# A nanobody against a ClbS/DfsB family four-helix bundle protein

The target, a bacterial protein of the ClbS/DfsB family: MTLDEILQDIHALEEDLQNYERKYGVLSETFYESYIAGEEPADDAWVLDWSGWAGAYQILVARRQQYRELMANLKATTSLPTIIERTARREPLQSLSAMRCMFTP

The starting binder, a nanobody (VHH) of 119 residues: EVQLVESGGGVVQPGGSLRLSCAASGFTIGDSYMSWVRQAPGKGPEWVSSIFAGVDKTMYADSVKGRFTISRDNSKNTLYLQMNSLRPEDTALYYCAKDFYRGYPFVRSSQGTLVTVSS

Co-folded model of the target and the binder:
């Protein structure tokens, strides 16, 4: 995944998590720890919501780890100010034309 | 490079069973949020089941709960879907997905494996 693709995923996941947090009144990390430990909704109407919430949280954690790894690699050969400047101007950092996996559903 | 290859589909009578496999390469399946998704003819994708990275927590759509079981074998880097008590409405193209999340345009390309439940 490219840096831009990872950021888009992170931002979309954060938005969805904020919507869940607002709806249910609990931060996603707190919900996730309880859900993974086996606490499930009694009402079937909540099953899909809670499943989607827990899945979104785990994917966000994975995307943040991917971001850290990609950024560490870029910073090994390019200063952060240079990375920021090139990204803001949409200039290649070597090969930012990595595979995009975007499909119309 | 990441690849997912499904197998184990076929034609089966109602009430029958099938076991689907998804062989992964280019990443560790046990470190990933993995899902089974199905698409019936003329329908959009339908989430079936997921397994969380790093733990044995599983999730199922209501339509398959109690009949389907998701599992993985980390030594073979393979995801499974055991399908029991199959019904005609389970007929679909089945595929596995890494980090499947509704509303996102992320999917690893896969062929899928066709399951047909008919008399």
């Amino acid at each position: 995944m490219t840096l831009d693709e990872i950021l888009q995923d992170i931002h979309a996941l954060e938005e969805d998590l904020q919507n869940y947090e607002r709806k249910y009144g609990v931060l996603s990390e707190t919900f996730y720890e309880s859900y993974i430990a086996g606490e499930e909704p009694a009402d079937d109407a909540w099953v899909l919501d809670w499943s989607g919430w827990a899945g979104a949280y785990q994917i966000l954690v994975a995307r943040r780890q991917q971001y850290r790894e990609l950024m560490a690699n870029l910073k090994a050969t390019t200063s952060l100010p240079t990375i920021i400047e090139r990204t803001a101007r949409r200039e290649p950092l070597q090969s930012l034309s990595a595979m995009r996996c975007m499909f119309t559903p | 490079e990441v690849q997912l290859v499904e197998s184990g589909g076929g034609v089966v009578q109602p009430g029958g069973s099938l076991r689907l496999s998804c062989a992964a390469s280019g990443f560790t399946i046990g470190d990933s949020y993995m899902s089974w998704v199905r698409q019936a003819p003329g329908k959009g994708p339908e989430w079936v089941s997921s397994i969380f990275a790093g733990v044995d927590k599983t999730m199922y759509a209501d339509s398959v709960k109690g009949r389907f079981t998701i599992s993985r074998d980390n030594s073979k880097n393979t995801l499974y879907l055991q399908m029991n008590s199959l019904r005609p409405e389970d007929t679909a193209l089945y595929y596995c997905a890494k980090d499947f999340y509704r509303g996102y345009p992320f999917v690893r390309s896969s062929q899928g494996t066709l399951v047909t439940v008919s008399s």

The site is mostly helical. At its centre, a target helix presents Leu48, Ser51, Gly52, Gly55, Gln58, Ile59 and Arg63. On one flank lie the target's Tyr35, Ile36 and a loop bearing Glu39 and Glu40; on the other lie its Leu13 and Asp16. Numbering is sequential along each chain and follows no antibody scheme.

Every structure and binding outcome here comes from computation, without measurement. Each mutant is built on and compared with the reference, the best design so far.

## The two flanks of the site

The K57R/Y101K mutant is predicted to bind the target better than the starting design. Binder Arg57 keeps what lysine had: packing against target Tyr35 and Ile36, a hydrogen bond to the Tyr35 backbone and a salt bridge with Glu40. It also adds a hydrogen bond to the Tyr35 side chain.

Across the site, binder Lys101 still touches target Leu13 but gives up Asp16 and Ala56, while binder Arg102 loses its hydrogen bond to target Tyr20. Arginine's extra hydrogen-bond donors may outweigh these losses, although the changes cannot be credited separately. Both are carried forward.

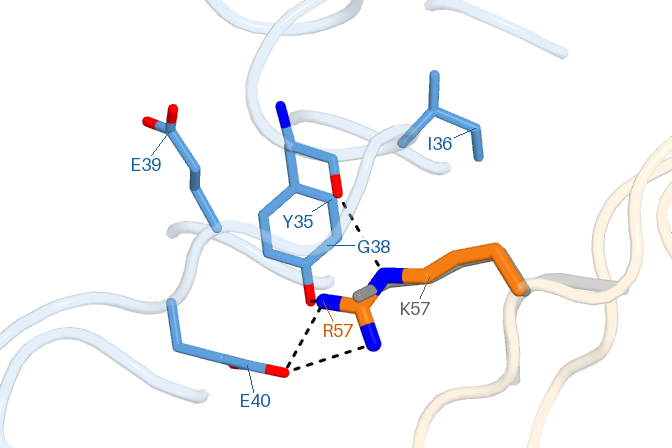
K57R beside target Tyr35, Ile36 and Glu40, with the old side chain gray, the new one orange and target residues blue. Dashes in these pictures mark polar contacts in a single prediction; the description keeps to bonds found in a majority of the models.

## The central helix

With Y33V/F52N, the binder is expected to bind far less readily, and it cannot be placed reliably on the target. In the reference, binder Tyr33 covers target Gly55 and Ile59, while binder Phe52 lies among target Tyr32, Tyr35, Ile36, Ala54, Gly55 and Gln58. Removing both rings probably takes too much nonpolar surface from the centre.

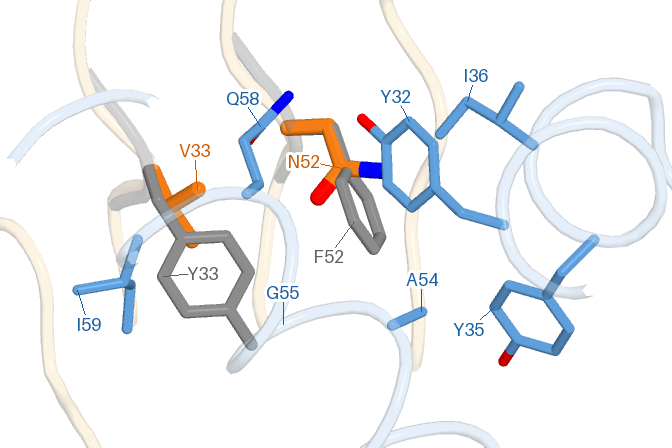
Y33V/F52N laid onto the reference pose, near target Tyr35, Ile36, Gly55 and Ile59.

In this model, D99W/R102V appears to leave the binder much worse at binding, with no dependable bound arrangement. Binder Asp99 had touched target Ile59 and formed a salt bridge with Arg63. Binder Arg102 had rested against target Leu48 and hydrogen-bonded to its backbone. The hydrophobic replacements cannot reproduce those polar links, which may explain the result.

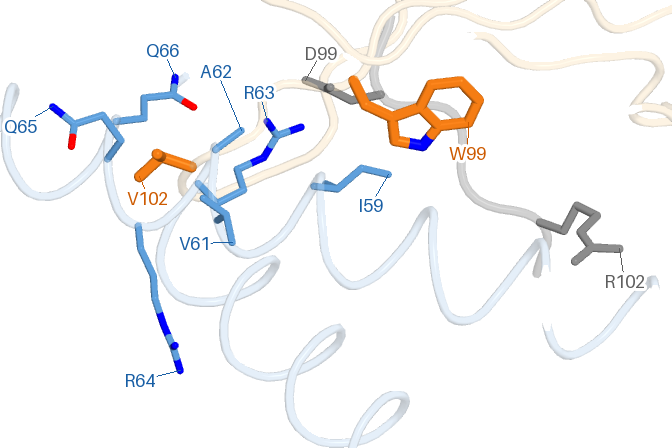
D99W/R102V laid onto the reference pose, near target Ile59 and Arg63.

Under K101Y/R102P, predicted affinity goes up. The restored binder Tyr101 reaches beyond target Leu13 to Gly52, Gly55, Ala56 and Ile59, and hydrogen-bonds to Asp16. Binder Pro102 gives up arginine's hydrogen bond but fits against target Leu48, Ser51 and Gly52. Glycines leave a helix surface open, so a flat ring and a compact proline plausibly suit this patch.

Elsewhere, binder Trp47 gains contact with target Ser51, binder Arg57 loses its bond to the target Tyr35 side chain, and binder Asp62 approaches the similarly charged target Asp44. This mutant becomes the reference.

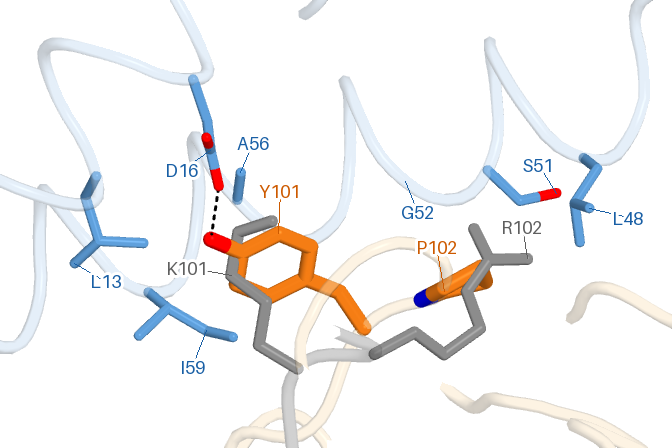
K101Y/R102P with target Leu13, Asp16, Leu48, Ser51 and Gly52.

The Y33F/P102R mutant is modelled as a far worse binder than the reference. Binder Phe33 covers target Gly55 and Ile59 just as tyrosine did. Binder Arg102, however, leaves proline's patch on the central helix to form a salt bridge with target Asp16, and binder Trp47 loses target Ser51. A new salt bridge need not mean a better interface.

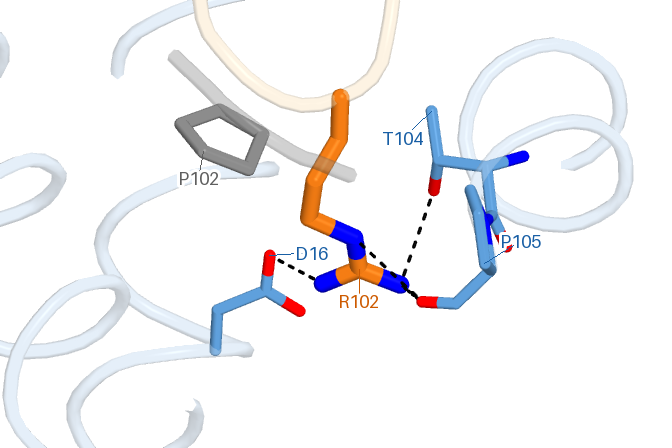
P102R near target Asp16, with the old binder laid onto the new pose.

For Y33T, computed affinity declines sharply. Binder Thr33 hydrogen-bonds to target Gln58 but no longer covers Gly55 and Ile59. Since this change stands alone, it suggests that a small polar side chain is a poor substitute for a ring here.

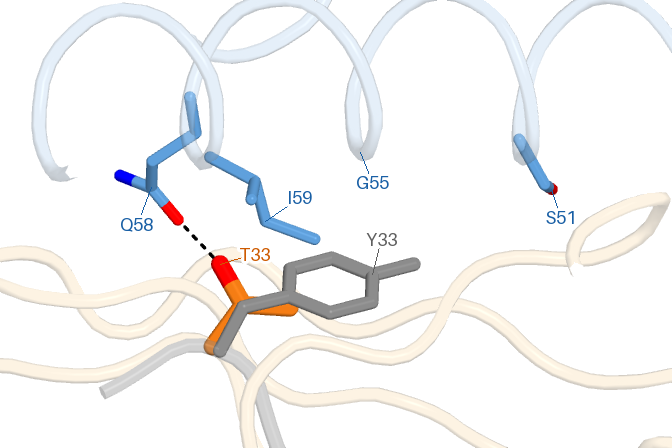
Y33T with target Gly55, Gln58 and Ile59.

Y33F is predicted to leave the binder better able to bind the target. The ring still lies against target Gly55 and Ile59, so the contacts alone do not explain the gain. Tyrosine's hydroxyl had no hydrogen bond to the target, and removing it may spare the cost of burying a polar group. Phe33 joins the reference, and the result points to P102R as the harmful change in Y33F/P102R.

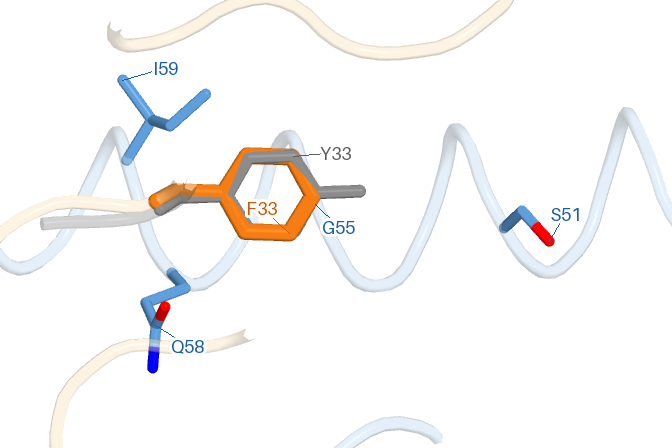
Y33F with target Ser51, Gly55, Gln58 and Ile59.

## The acidic loop and Arg63 of the target

With F33Q/R57K, the modelled binder binds much less readily. Binder Gln33 still touches target Gly55 and Ile59, and adds hydrogen bonds to Gln58 and the Gly55 backbone. Binder Lys57 stays against target Tyr35 and Ile36 but lacks arginine's salt bridge with Glu40 and its bond to the Glu39 backbone. Losing the ring, the hold on the loop, or both could be responsible.

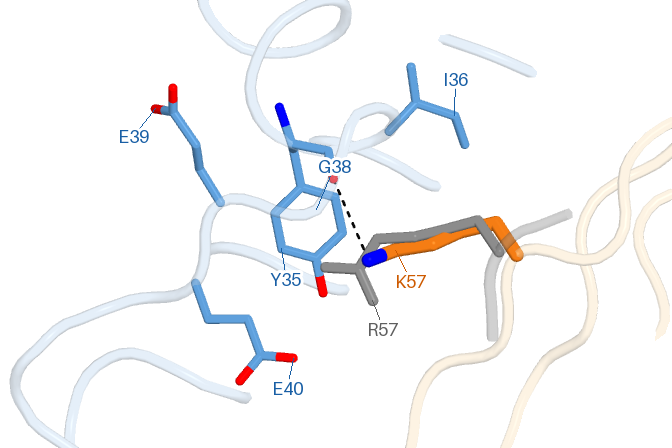
R57K with target Tyr35, Glu39 and Glu40.

In the prediction, R57I makes the binder worse at binding. Binder Ile57 touches only target Ile36, with nothing left of the links to Tyr35, Glu39 and Glu40. This acidic edge, with its available backbone carbonyls, seems to prefer a long, positively charged donor to a short hydrophobe.

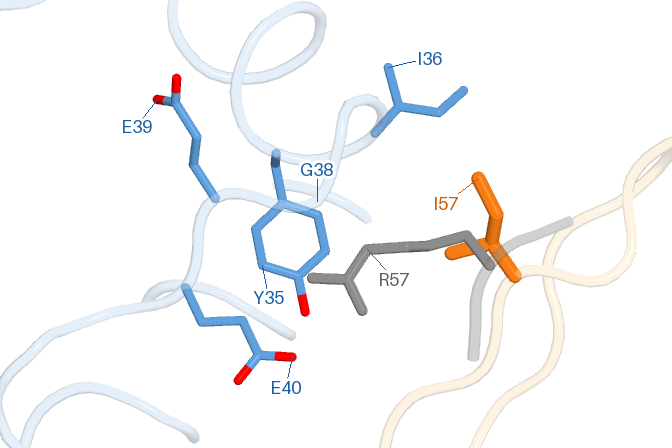
R57I with target Tyr35, Ile36, Glu39 and Glu40.

Under D99N, expected affinity drops steeply. Binder Asn99 keeps the contact with target Ile59 but loses the salt bridge with Arg63, and binder Arg57 loses its bond to the target Glu39 backbone. Binder Lys98 no longer sits near the like charge of target Arg63, yet that relief does not compensate. Asparagine is almost the same size as aspartate, so the negative charge is probably what matters.

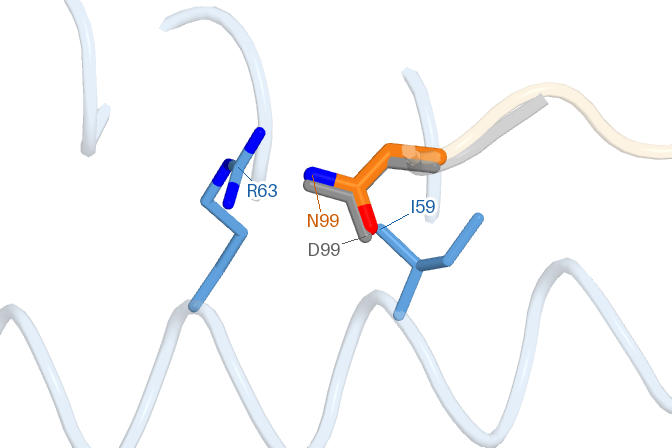
D99N with target Ile59 and Arg63.

## Nonpolar surfaces around target Ile36 and Gly55

The F52V mutant is computed to be about as good a binder as the reference. Binder Val52 retains target Ile36 while losing Tyr32, Tyr35, Ala54 and Gln58. The contacts would suggest a penalty, so the ring apparently contributes less than its footprint implies. The reference keeps Phe52.

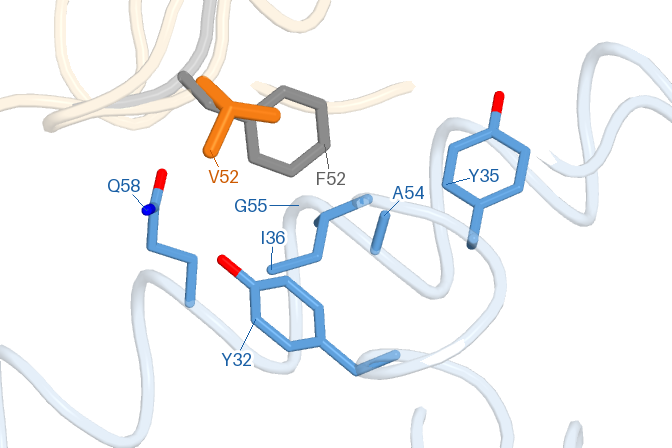
F52V with target Tyr32, Tyr35, Ile36, Ala54 and Gln58.

For V55I, predicted affinity holds roughly steady. Either side chain at binder position 55 touches only target Ile36, so the added carbon seems to find no useful new surface. Val55 stays.

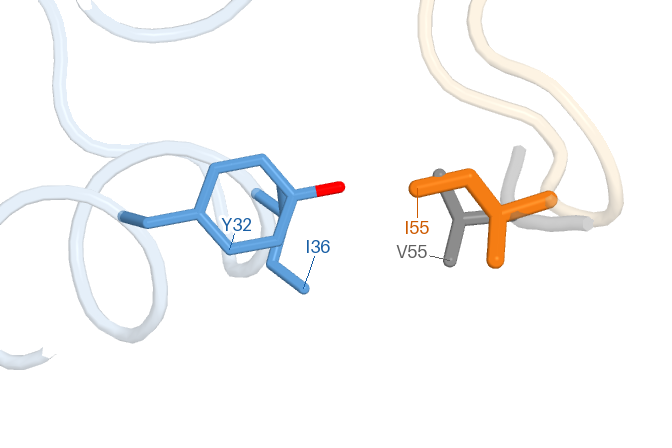
V55I with target Tyr32 and Ile36.

F33W is expected to leave the binder less able to bind. Binder Trp33 adds target Ala54 and Gln58 to the Gly55 and Ile59 contacts, but binder Arg57 stops packing against target Tyr35. The larger ring may gain local contact at the expense of the fit nearby.

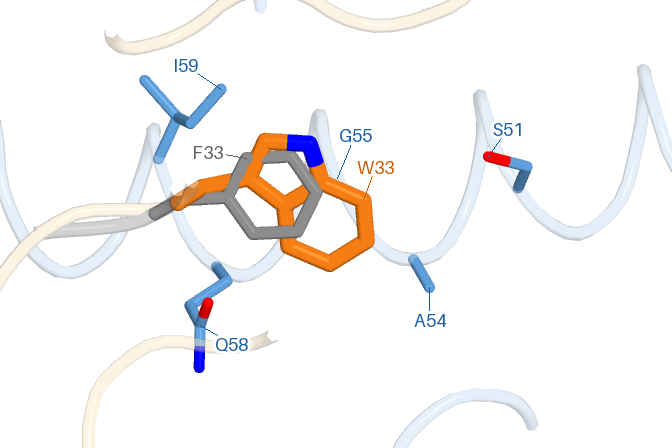
F33W with target Ala54, Gly55, Gln58 and Ile59.

## Around target Tyr35, Ser51 and Gly52

With M59S/K98W, the binder is predicted to bind far less readily, and its position on the target becomes uncertain. Binder Met59 had spanned target Tyr35 and Ser51, a reach that serine probably lacks. Replacing binder Lys98 removes a positive charge near target Arg63 but introduces considerable bulk. Either change could be at fault.

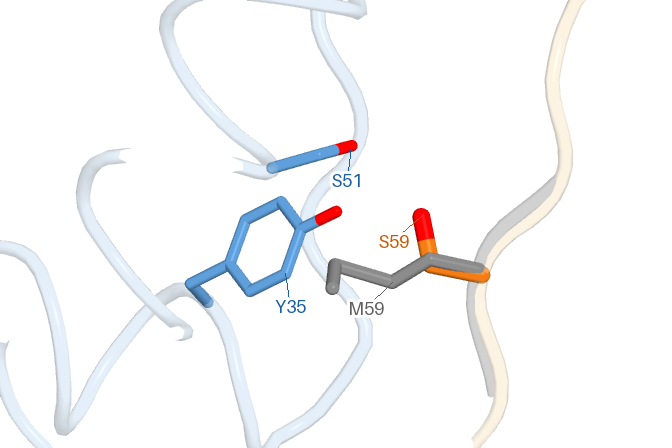
M59S laid onto the reference pose, near target Tyr35 and Ser51.

In this model, R57K/Y101F appears to make binding much worse. Binder Phe101 has no hydroxyl to offer target Asp16 and keeps only Gly52 and Ile59. Binder Lys57 retains the salt bridge with target Glu40 but loses Ile36 and the backbone hydrogen bonds. The whole binder shifts, taking its Trp47 away from target Leu48 and Ser51. The lost hydrogen bonds may have helped to hold it in register from opposite flanks.

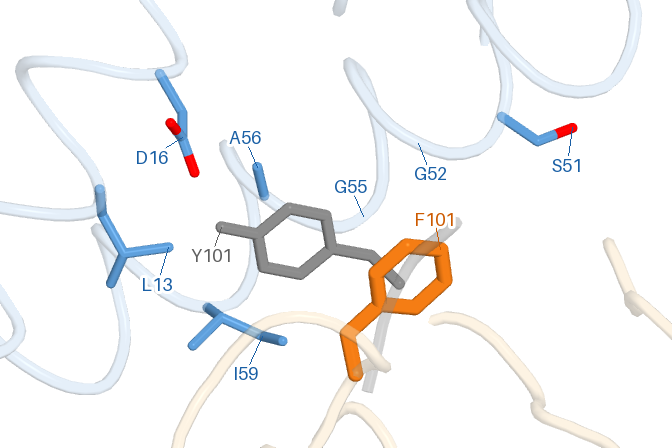
Y101F with target Leu13, Asp16, Gly52 and Ile59.

Under F33L/P102R, computed affinity falls a long way. Binder Leu33 still meets target Gly55 and Ile59. Binder Arg102 trades proline's contacts with target Ser51 and Gly52 for contact with Leu48 and a salt bridge with Asp49. This fits the earlier preference for proline, although losing the ring at binder position 33 may also contribute.

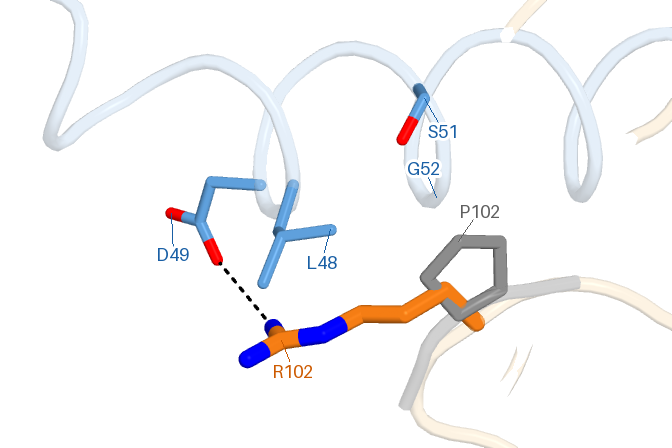
P102R with target Leu48, Asp49, Ser51 and Gly52.

The F52W/Y101R mutant is predicted to be a far worse binder than the reference, and no trustworthy complex emerges. Tryptophan may crowd the space that binder Phe52 occupies beside target Tyr35 and Ala54. Binder Arg101 could in principle pair with target Asp16, but is unlikely to cover the glycine patch as tyrosine does. Both explanations remain tentative.

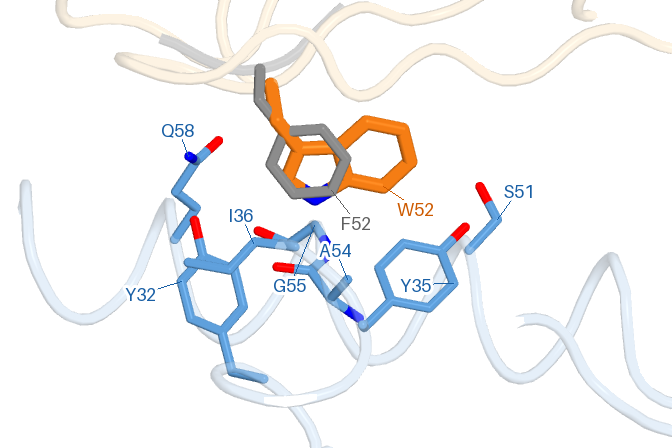
F52W with target Tyr32, Tyr35, Ile36 and Ala54.

For F52Y, modelled affinity declines greatly. Binder Tyr52 keeps most of phenylalanine's contacts but loses target Tyr32. Binder Arg57 also exchanges its bonds to the backbone of target Tyr35 and Glu39 for a bond to the Tyr35 side chain. Since valine is tolerated here, the likelier problem is the added hydroxyl disturbing its surroundings, rather than the lost packing.

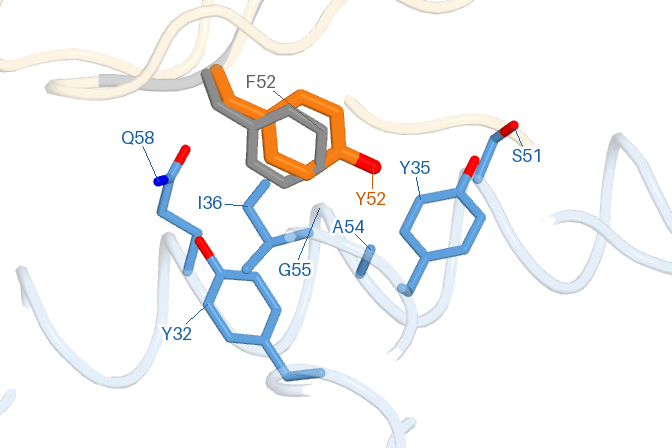
F52Y with target Tyr32, Tyr35, Ile36 and Gln58.

M59Y is predicted to leave the binder much less able to bind. Binder Tyr59 touches target Tyr35 and Ser51 as methionine did, but binder Arg57 loses its packing against target Tyr35 and its bond to the Glu39 backbone. A rigid ring may displace a neighbour that flexible methionine accommodates.

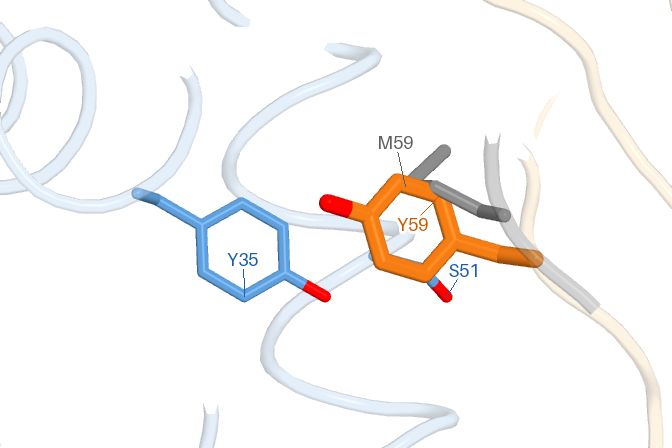
M59Y with target Tyr35 and Ser51.

## The interface as a whole

The best design carries Y33F/K57R/R102P, with Tyr101 as in the start. It is predicted to bind far better than the starting nanobody, though confidence in its modelled interface is only moderate.

Its sequence: EVQLVESGGGVVQPGGSLRLSCAASGFTIGDSFMSWVRQAPGKGPEWVSSIFAGVDRTMYADSVKGRFTISRDNSKNTLYLQMNSLRPEDTALYYCAKDFYPGYPFVRSSQGTLVTVSS

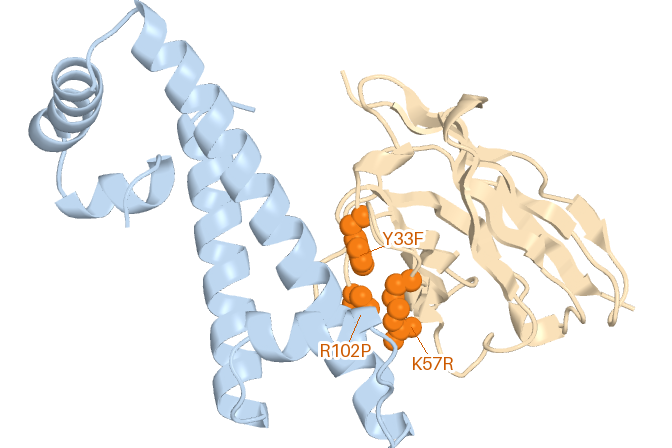
The final complex, with the target pale blue, the binder pale orange and the Y33F/K57R/R102P side chains as orange spheres.

The predictions favor close nonpolar cover of the target's central helix. On the binder, that means Phe33 over target Gly55 and Ile59, compact Pro102 against target Ser51 and Gly52, and Tyr101 across the glycines with its hydroxyl reaching target Asp16. At the edges they favor complementary charges: binder Arg57 at the target's Glu39–Glu40 loop, and binder Asp99 opposite target Arg63. Binder position 59 suits flexible methionine, position 52 accepts phenylalanine or valine, and position 55 accepts valine or isoleucine.

In the binder, the predictions argue against a small polar residue or an oversized ring at 33, tyrosine at 52 or 59, and removing the charge at 57 or 99. They also disfavor giving up close packing on the central helix to gain a hydrogen bond or salt bridge.